# Fitting an antibody to the acidic end and loops of a lipoyl-binding domain

How does an antibody grip a surface that is partly charged and partly bare backbone? This site, on a lipoyl-binding domain-containing protein from Anaerolineales, combines a cluster of acidic side chains with loops rich in glycine and alanine. Carboxylates are costly to pull away from water, and such loops offer little to pack against.

The target sequence is: MIWLNGRTHQYERVLPRGGGAASLDVSLSATIPAVVADILVNVGDQVQDGDKLILLESMKMVIPIQAPYSGTVSAINCQKGESVQAGTPLIELDET

The starting antibody Fv is: VH: QVQLLESGAELARPGASVKLSCKASGYNLTHSSMQWVRQRPGQGLEWIGAINPRNGETRYSQKFKGKATLTADTSSSTASMQLSSLASEDSAVYYCARYGRGLEYWGQGTSVTVSS VL: DIQMTQSPSSLSASLGGKVTITCKANQDINKQLAWYQHKPGKGPRLLIYYNNKLLSGISSRFSGSGSGRDYSFSISNLEPEDAATYYCLQLYSETATFGGGTKLEIK

A model of the two together, with the target as the first chain:
Amino acid sequence: MIWLNGRTHQYERVLPRGGGAASLDVSLSATIPAVVADILVNVGDQVQDGDKLILLESMKMVIPIQAPYSGTVSAINCQKGESVQAGTPLIELDET
Amino acid sequence: QVQLLESGAELARPGASVKLSCKASGYNLTHSSMQWVRQRPGQGLEWIGAINPRNGETRYSQKFKGKATLTADTSSSTASMQLSSLASEDSAVYYCARYGRGLEYWGQGTSVTVSS
Amino acid sequence: DIQMTQSPSSLSASLGGKVTITCKANQDINKQLAWYQHKPGKGPRLLIYYNNKLLSGISSRFSGSGSGRDYSFSISNLEPEDAATYYCLQLYSETATFGGGTKLEIK
């Protein structure tokens, strides 16, 4: 972290999590531009809170998308190798 | 199943405040934002704001800043909206809606009438 | 707040026909747009999310398309129950915005 002009909170303001009122609900969406590196589940799978569902790659870093609660995978809205933008919904989960 | 039950109709005088509630069942309130929408008679839908019940973070339409205040109480599974300094133009049906694939689940609506 | 311009404000169409409604944002909203049906006495009903994703249980007669600032919604093979008011909703910015609505009458 670089302390710019005595202020660290400036980076927090410049690093948006993606647009929209849905920014309050970003757990199943891409948070930054990335490539889908892997999809670890199939439609119909039962998953638990914290399970990794999709791996994203950005700047050679792997970023997991994890289940925010237990549920059933109802749709997968991306494909391995696809470039996605911030805010892109990647997977749908029906809560159990 | 997800259900949102809104509080009953309100009749208020100009300048008063009212607090509308939205009780969630069938899911954990902290798992998604609760958002609020109104419709004035003969008008379209207007988005008011949203709250993250987990941490209390809010967003408000510019029009409703200072008019609406959103809160959530996770122990009672209830989101609330307070409307202040009521005027006749605040007479409307007010909806709560749970975010999912969009505003997917909606309450039945609460009528607010501000008497002139 | 992002402005959404929805057109037309009303239209009338025949059973079995097709209608198209448009929404234009005043900035790029990256397909983060949903379409709703609203009938008197009922809460709004989500039909389409993220531009063109049909919600489970919604008829495939409904469709959405678009990108950038320009988005369209269509209903094919119109049925009597399609009479309603339709709204777009952008969910891209920190605040959401509905379009002005389109009242559809079936003649």

All structures and binding effects here are model predictions, not experimental findings. Antibody residues are marked HC for heavy chain or LC for light chain, and unmarked residues belong to the target. Numbering runs sequentially along each chain. Each step alters the current lead, the best design so far, and is compared with it.

## In and around the light-chain loops

What happens on changing LC tyrosine 50 to lysine?

Predicted affinity falls sharply, and the starting design remains the current lead. LC Tyr50, in CDR-L2, rests against target Thr88 and Pro89, whereas the lysine variant cannot be placed reliably. An aromatic ring offers a broad face to a proline, and a flexible, charged chain is probably a poor substitute.

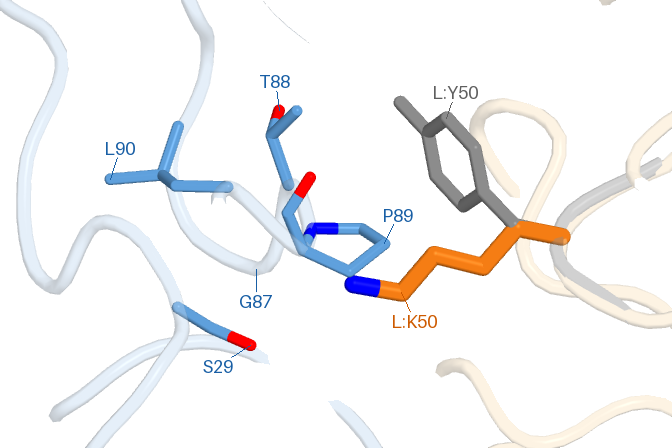
LC tyrosine 50 to lysine is overlaid on the earlier pose near target Thr88 and Pro89, with the old side chain gray, the new one orange and target residues blue. Only one of the repeated predictions is pictured each time, with dashes for its possible hydrogen bonds; only those that persist from model to model count as bonds in the text.

How does LC glutamine 32 to asparagine fare?

It is predicted to bind better and becomes the current lead. In CDR-L1, the glutamine only grazes target Gly19, Ala86 and Gly87, and the shorter asparagine grazes Gly87 alone. Elsewhere, LC Lys53 trades packing on Asn77 for a hydrogen bond to it, while HC Asn28 loses its backbone hydrogen bond to Glu95. A shorter amide may fit the loop more comfortably, but these contacts do not clearly explain the gain.

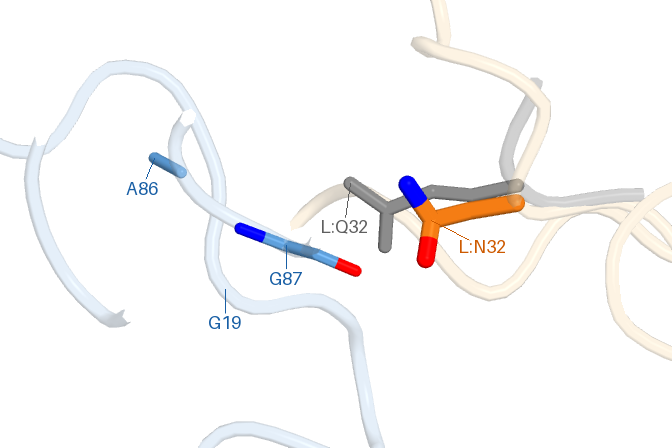
LC glutamine 32 to asparagine is shown with target Gly19, Ala86 and Gly87.

What does LC lysine 49 do in place of tyrosine?

Changing tyrosine 49 to lysine brings a large predicted loss, and it is dropped. LC Tyr49 is a framework residue that both packs against target Glu92 and hydrogen-bonds to it. Lysine could in principle pair with that carboxylate, yet no dependable binding arrangement emerges. Opposite charge apparently does not make up for the tyrosine's shape and hydroxyl.

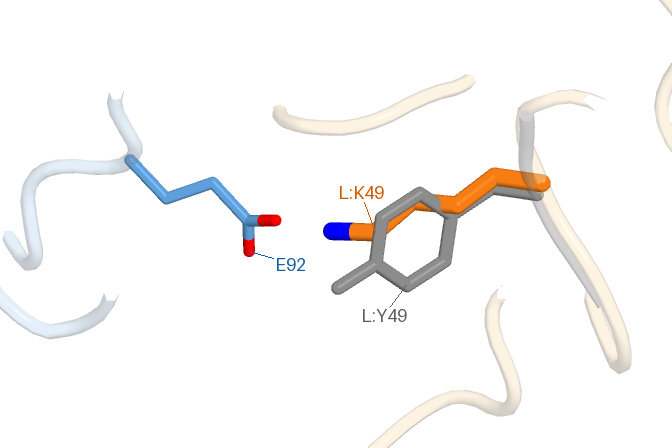
LC tyrosine 49 to lysine is overlaid on the earlier pose beside target Glu92.

## CDR-H1 and the light-chain side of the site

What follows from HC asparagine 28 to histidine together with HC serine 32 to asparagine?

The pair is predicted to destabilize the complex severely, so neither is kept. In the current lead, HC Asn28 just brushes target Glu95 and HC Ser32 just brushes Asp25. The variant's position on the target is uncertain. Such light contacts do not account for the loss, and this step cannot separate the two replacements.

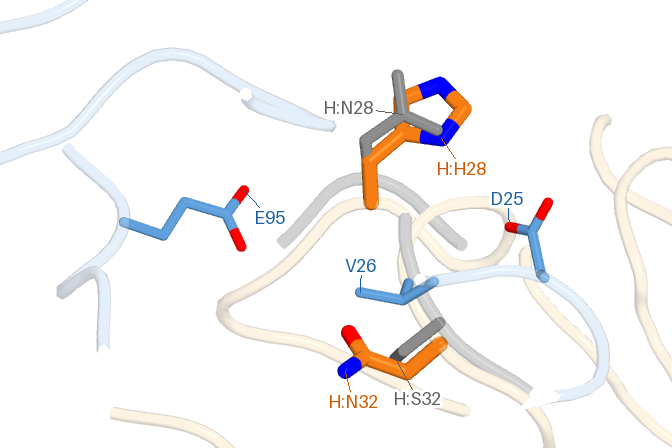
HC asparagine 28 to histidine and HC serine 32 to asparagine appear with target Asp25, Val26 and Glu95.

What about HC serine 33 to arginine with LC leucine 91 to isoleucine?

This variant is predicted to bind far worse and is set aside. HC Ser33 packs on target Leu24 and hydrogen-bonds to Asp25 through both backbone and side chain. LC Leu91, in CDR-L3, makes a backbone-to-backbone hydrogen bond with Ala21. No trustworthy pose remains after the change. Arginine may be too long for the serine's close fit, or isoleucine's branching may disturb the neighboring backbone, and either could be responsible.

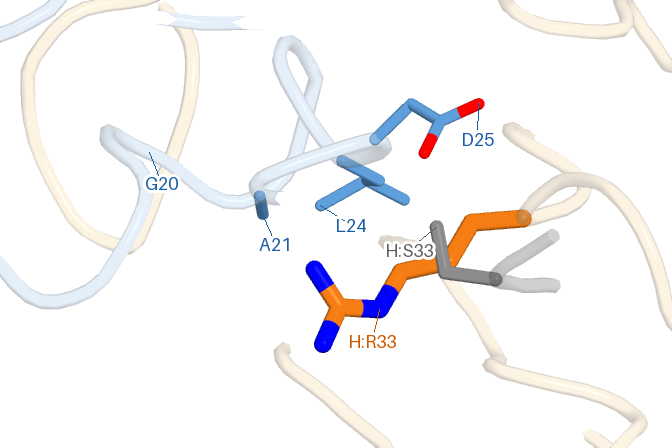
HC serine 33 to arginine is shown near target Gly20, Ala21, Leu24 and Asp25.

Where does LC tyrosine 49 to proline lead?

Predicted affinity drops steeply, leaving the current lead unchanged. The variant has no settled placement. Proline can reproduce neither the tyrosine's reach toward target Glu92 nor its hydrogen bond, and it may also strain the framework backbone.

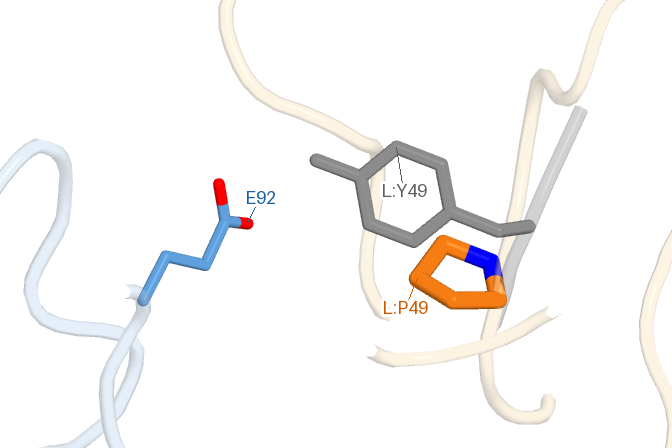
LC tyrosine 49 to proline is shown with target Glu92.

What is the effect of HC histidine 31 to tyrosine?

The result is a heavy predicted loss, and the histidine stays. HC His31 lies against target Tyr69 and Glu95 and hydrogen-bonds to the latter. With tyrosine, the model finds no convincing complex. Both side chains are aromatic and polar, but tyrosine holds its donor farther out, so this spot may need the compact geometry of histidine.

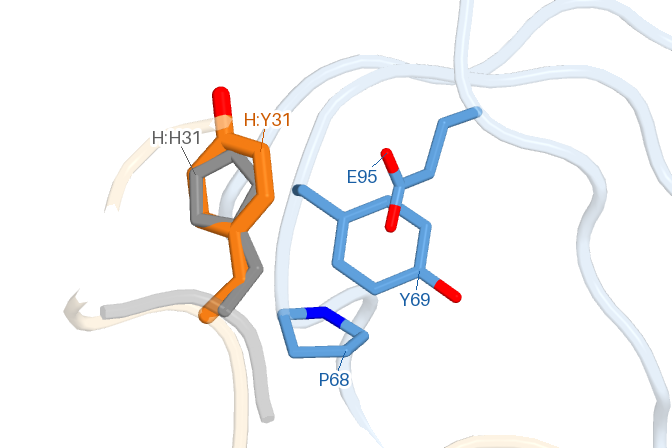
HC histidine 31 to tyrosine is shown with target Pro68, Tyr69 and Glu95.

How does LC tyrosine 49 to phenylalanine compare?

It is predicted to weaken binding greatly and is not adopted. Phenylalanine keeps the ring and removes only the hydroxyl that bonds to target Glu92, yet its binding mode is unresolved. Together with the lysine and proline results, this suggests that the position needs a donor held in place by a rigid ring.

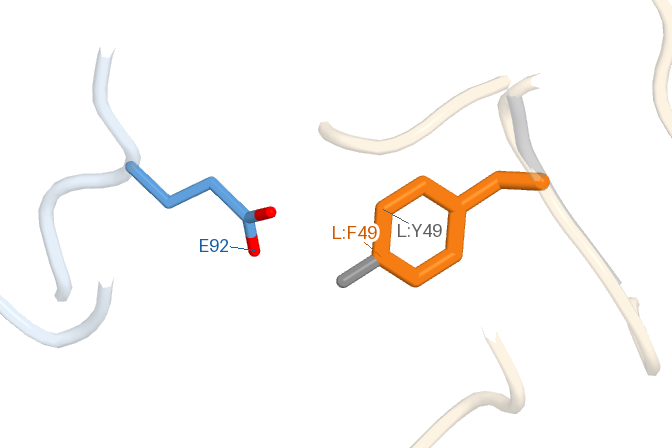
LC tyrosine 49 to phenylalanine is overlaid on the earlier pose next to target Glu92.

What does HC serine 32 to asparagine do on its own?

Predicted affinity falls a long way, so the serine is retained. HC Ser32 has only marginal contact with target Asp25, but the asparagine variant cannot be positioned with any assurance. The contacts offer no explanation, though a small residue may help shape CDR-H1. This replacement is enough to produce a loss like that of the earlier pair, which leaves the effect of HC His28 unknown.

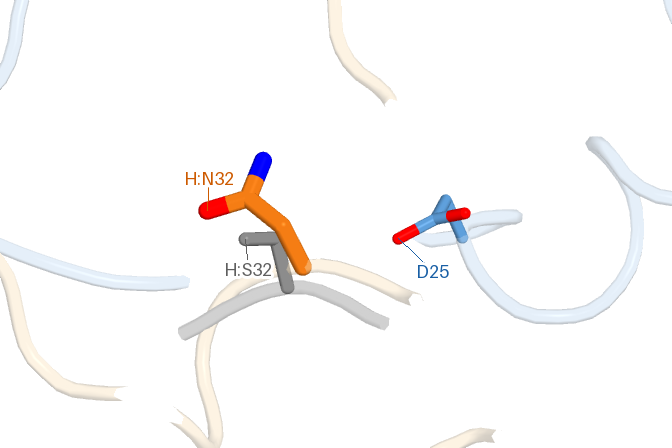
HC serine 32 to asparagine is shown beside target Asp25.

## The third loops and the Leu24 patch

What comes of HC glycine 100 to lysine combined with LC serine 93 to glycine?

Predicted affinity rises, and both replacements pass into the current lead. HC Gly100, in CDR-H3, has no lasting target contact, whereas the lysine forms a salt bridge with Asp94. In CDR-L3, the faint contact of LC Ser93 with Gly20 and Ala21 gives way to equally faint glycine contact with Ala22 and Ser23.

The neighbors adjust as well. HC Arg101 gives up its salt bridge to Asp94 and its hydrogen bond to Ser74, LC Lys53 loses its bond to Asn77, and HC Arg54 gains one to the backbone of Pro68. Lysine may serve Asp94 better than the arginine does, and glycine may relax CDR-L3, but neither can be credited alone.

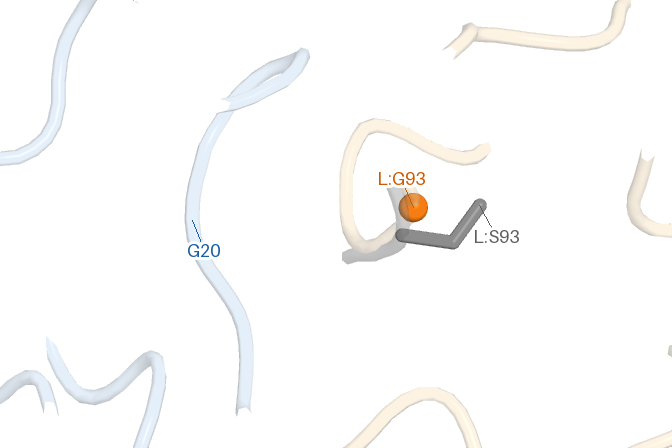
LC serine 93 to glycine is shown near target Gly20.

How does the complex respond to HC glutamate 57 to threonine?

Predicted affinity holds about level, and the current lead stands. Both residues pack against target Leu24 from CDR-H2. Since leucine presents only hydrocarbon, this contact probably has little use for the glutamate's charge.

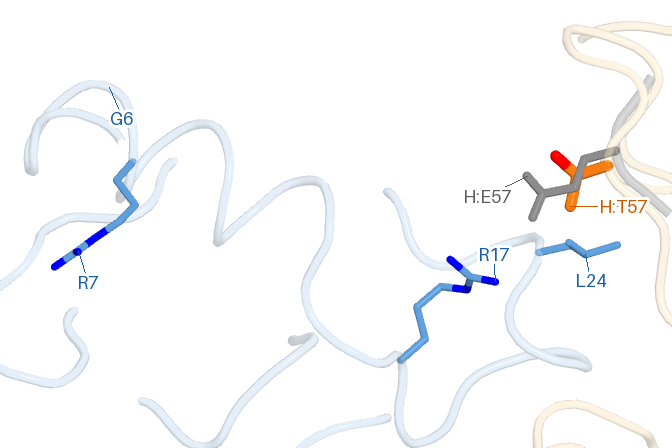
HC glutamate 57 to threonine is shown with target Leu24, Arg17, Arg7 and Gly6.

And HC glutamate 57 to aspartate, paired with LC tyrosine 50 to phenylalanine?

The pair is predicted to bind about as well as the current lead and is not carried forward. The shorter HC Asp57 only skims target Leu24, while LC Phe50 preserves the packing on Thr88 and Pro89. Unless the two effects cancel, HC position 57 is forgiving and LC position 50 needs its ring more than its hydroxyl. That reading also fits the earlier loss with LC Lys50.

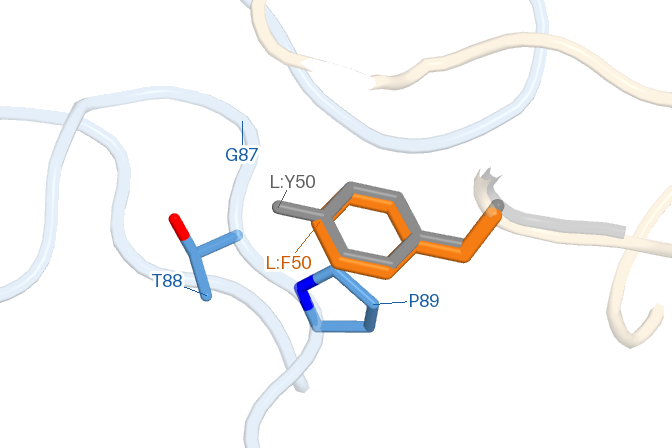
LC tyrosine 50 to phenylalanine is shown with target Gly87, Thr88 and Pro89.

What difference does HC tyrosine 99 to tryptophan make?

There is essentially no predicted change, so tyrosine remains. HC Tyr99 packs on target Ala21 and Asp25, and tryptophan extends this to Gly20. LC Tyr50 also picks up a hydrogen bond to Thr88. There seems to be room for the larger ring, but the added contact brings no evident benefit.

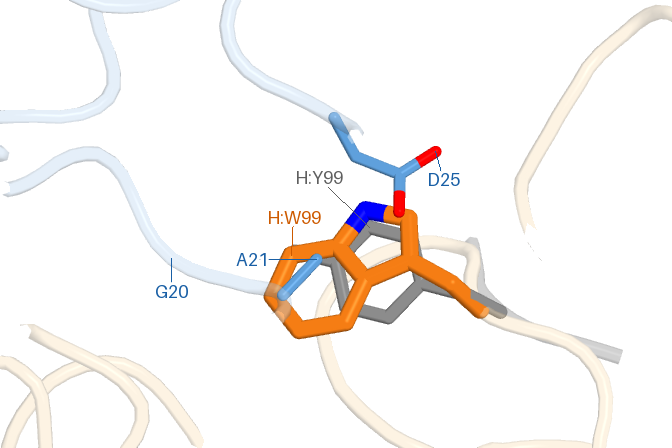
HC tyrosine 99 to tryptophan is shown with target Gly20, Ala21 and Asp25.

## Facing the acidic strand and the flanking loops

What happens with HC asparagine 52 to proline plus LC tyrosine 49 to arginine?

A large predicted loss keeps this pair out of the current lead. HC Pro52 packs on target Leu24, which the asparagine hardly reaches, and LC Arg49 forms a salt bridge with Glu92 in place of the tyrosine's packing and hydrogen bond. The antibody shifts, with HC Tyr99 gaining contact with Ala22 and HC Glu57 leaving Leu24. The loss agrees with the other replacements of LC Tyr49, although the proline may contribute. New contacts that look attractive need not improve the overall fit.

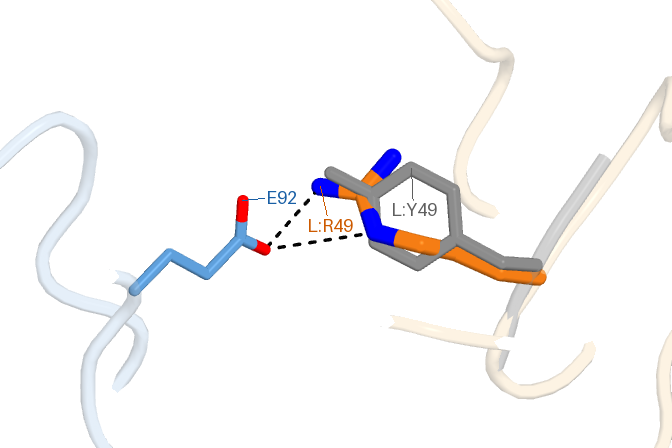
LC tyrosine 49 to arginine is shown with target Glu92.

How does LC glutamate 94 to tyrosine turn out?

Predicted binding is much the same, and the glutamate stays. This CDR-L3 residue makes glancing contact with target Arg17, Ala22 and Ser23, and tyrosine does likewise with Arg17, Ala21 and Ala22. Neither engages firmly, which may explain why exchanging a charge for a ring matters so little.

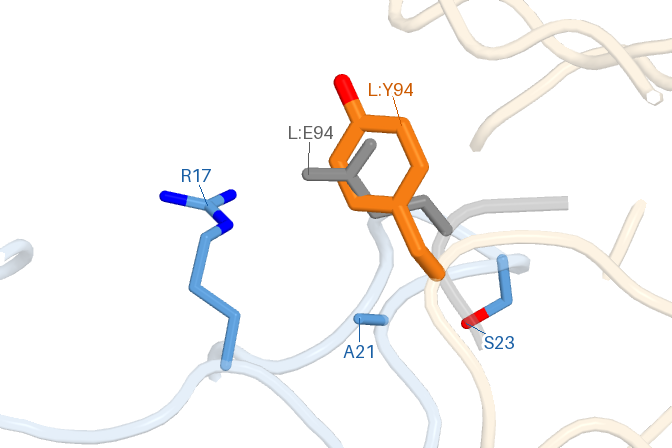
LC glutamate 94 to tyrosine is shown near target Arg17, Ala21 and Ser23.

What results from LC asparagine 32 to arginine alongside LC leucine 91 to tyrosine?

Together they are predicted to destabilize the complex strongly, and both are discarded. In the current lead, LC Asn32 now packs on target Gly87 and hydrogen-bonds to its backbone, and LC Leu91 does the same with Ala21. LC Arg32 instead bonds to the backbones of Asn77 and Pro89, forms a salt bridge with Glu82 and packs on Thr88. LC Tyr91 lies against Leu24 and Pro89.

The antibody moves, bringing LC Tyr50 to Asn77 and LC Tyr92 to Gln85. It loses the hydrogen bonds from LC Tyr49 to Glu92 and from LC Asn30 to the Ala86 backbone, as well as HC Tyr99's packing on Ala21. One or both bulkier side chains probably push it out of a better arrangement.

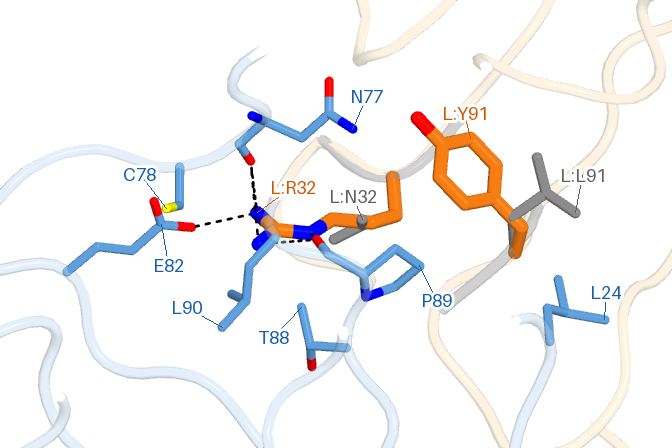
LC asparagine 32 to arginine and LC leucine 91 to tyrosine appear with the old binder overlaid on the new pose, near target Leu24, Asn77, Glu82, Thr88 and Pro89.

What is the outcome of HC arginine 98 to histidine with HC tyrosine 99 to histidine?

The variant is predicted to bind worse and is not kept. HC Arg98 forms a salt bridge with target Glu95, but the shorter, mostly neutral histidine holds no steady contact. HC His99 hydrogen-bonds to Asp25 where the tyrosine packs on Ala21 and Asp25. HC Asn52 gains a bond to the Leu24 backbone, and HC Arg54 loses its bond to Pro68. The missing salt bridge is a plausible cause, though the reduced aromatic packing could matter too.

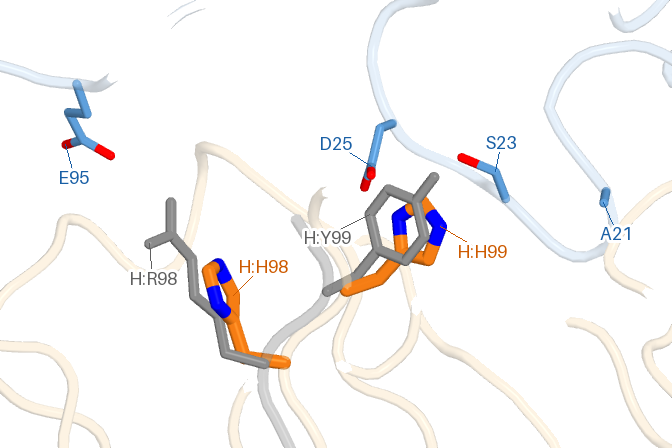
HC arginine 98 to histidine and HC tyrosine 99 to histidine are shown with target Ala21, Ser23, Asp25 and Glu95.

## The interface as a whole

The best design carries LC glutamine 32 to asparagine, HC glycine 100 to lysine and LC serine 93 to glycine. It is predicted to bind far better than the starting antibody, with moderate confidence in the modelled interface.

Its sequence is: VH: QVQLLESGAELARPGASVKLSCKASGYNLTHSSMQWVRQRPGQGLEWIGAINPRNGETRYSQKFKGKATLTADTSSSTASMQLSSLASEDSAVYYCARYKRGLEYWGQGTSVTVSS VL: DIQMTQSPSSLSASLGGKVTITCKANQDINKNLAWYQHKPGKGPRLLIYYNNKLLSGISSRFSGSGSGRDYSFSISNLEPEDAATYYCLQLYGETATFGGGTKLEIK

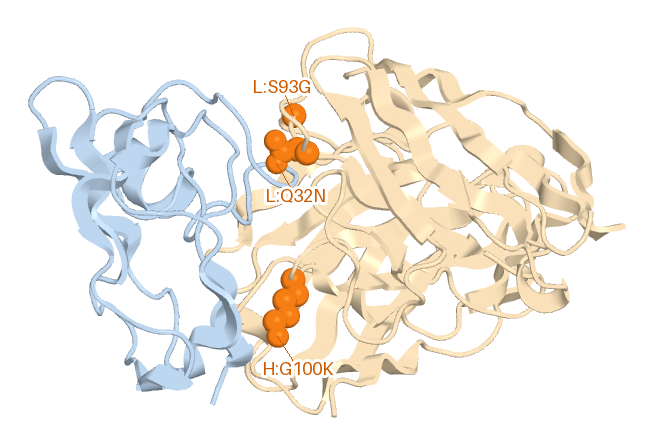
The final complex shows the target in pale blue, the antibody in pale orange and the side chains that differ from the start as orange spheres.

What does this target want from a binder?

At the acidic end, the predictions favor long, positive side chains from CDR-H3: HC Arg98 for Glu95, HC Lys100 for Asp94 and HC Arg101 for Glu92. They also favor tyrosine specifically at LC position 49, facing Glu92, and the compact HC His31 against Tyr69 and Glu95.

Along the loops, they favor a close fit: small serines at HC positions 32 and 33 near Asp25, a short amide at LC position 32 against Gly87, and LC Leu91 pairing with the backbone of Ala21. Aromatic rings suit LC position 50 over Thr88 and Pro89, and HC position 99 over Ala21 and Asp25. HC position 57 and LC position 94 appear more tolerant.

The predictions argue against enlarging residues at the close-fitting positions, removing the hydroxyl of LC Tyr49, or trading either light-chain tyrosine, 49 or 50, for a positive charge simply because the target is acidic.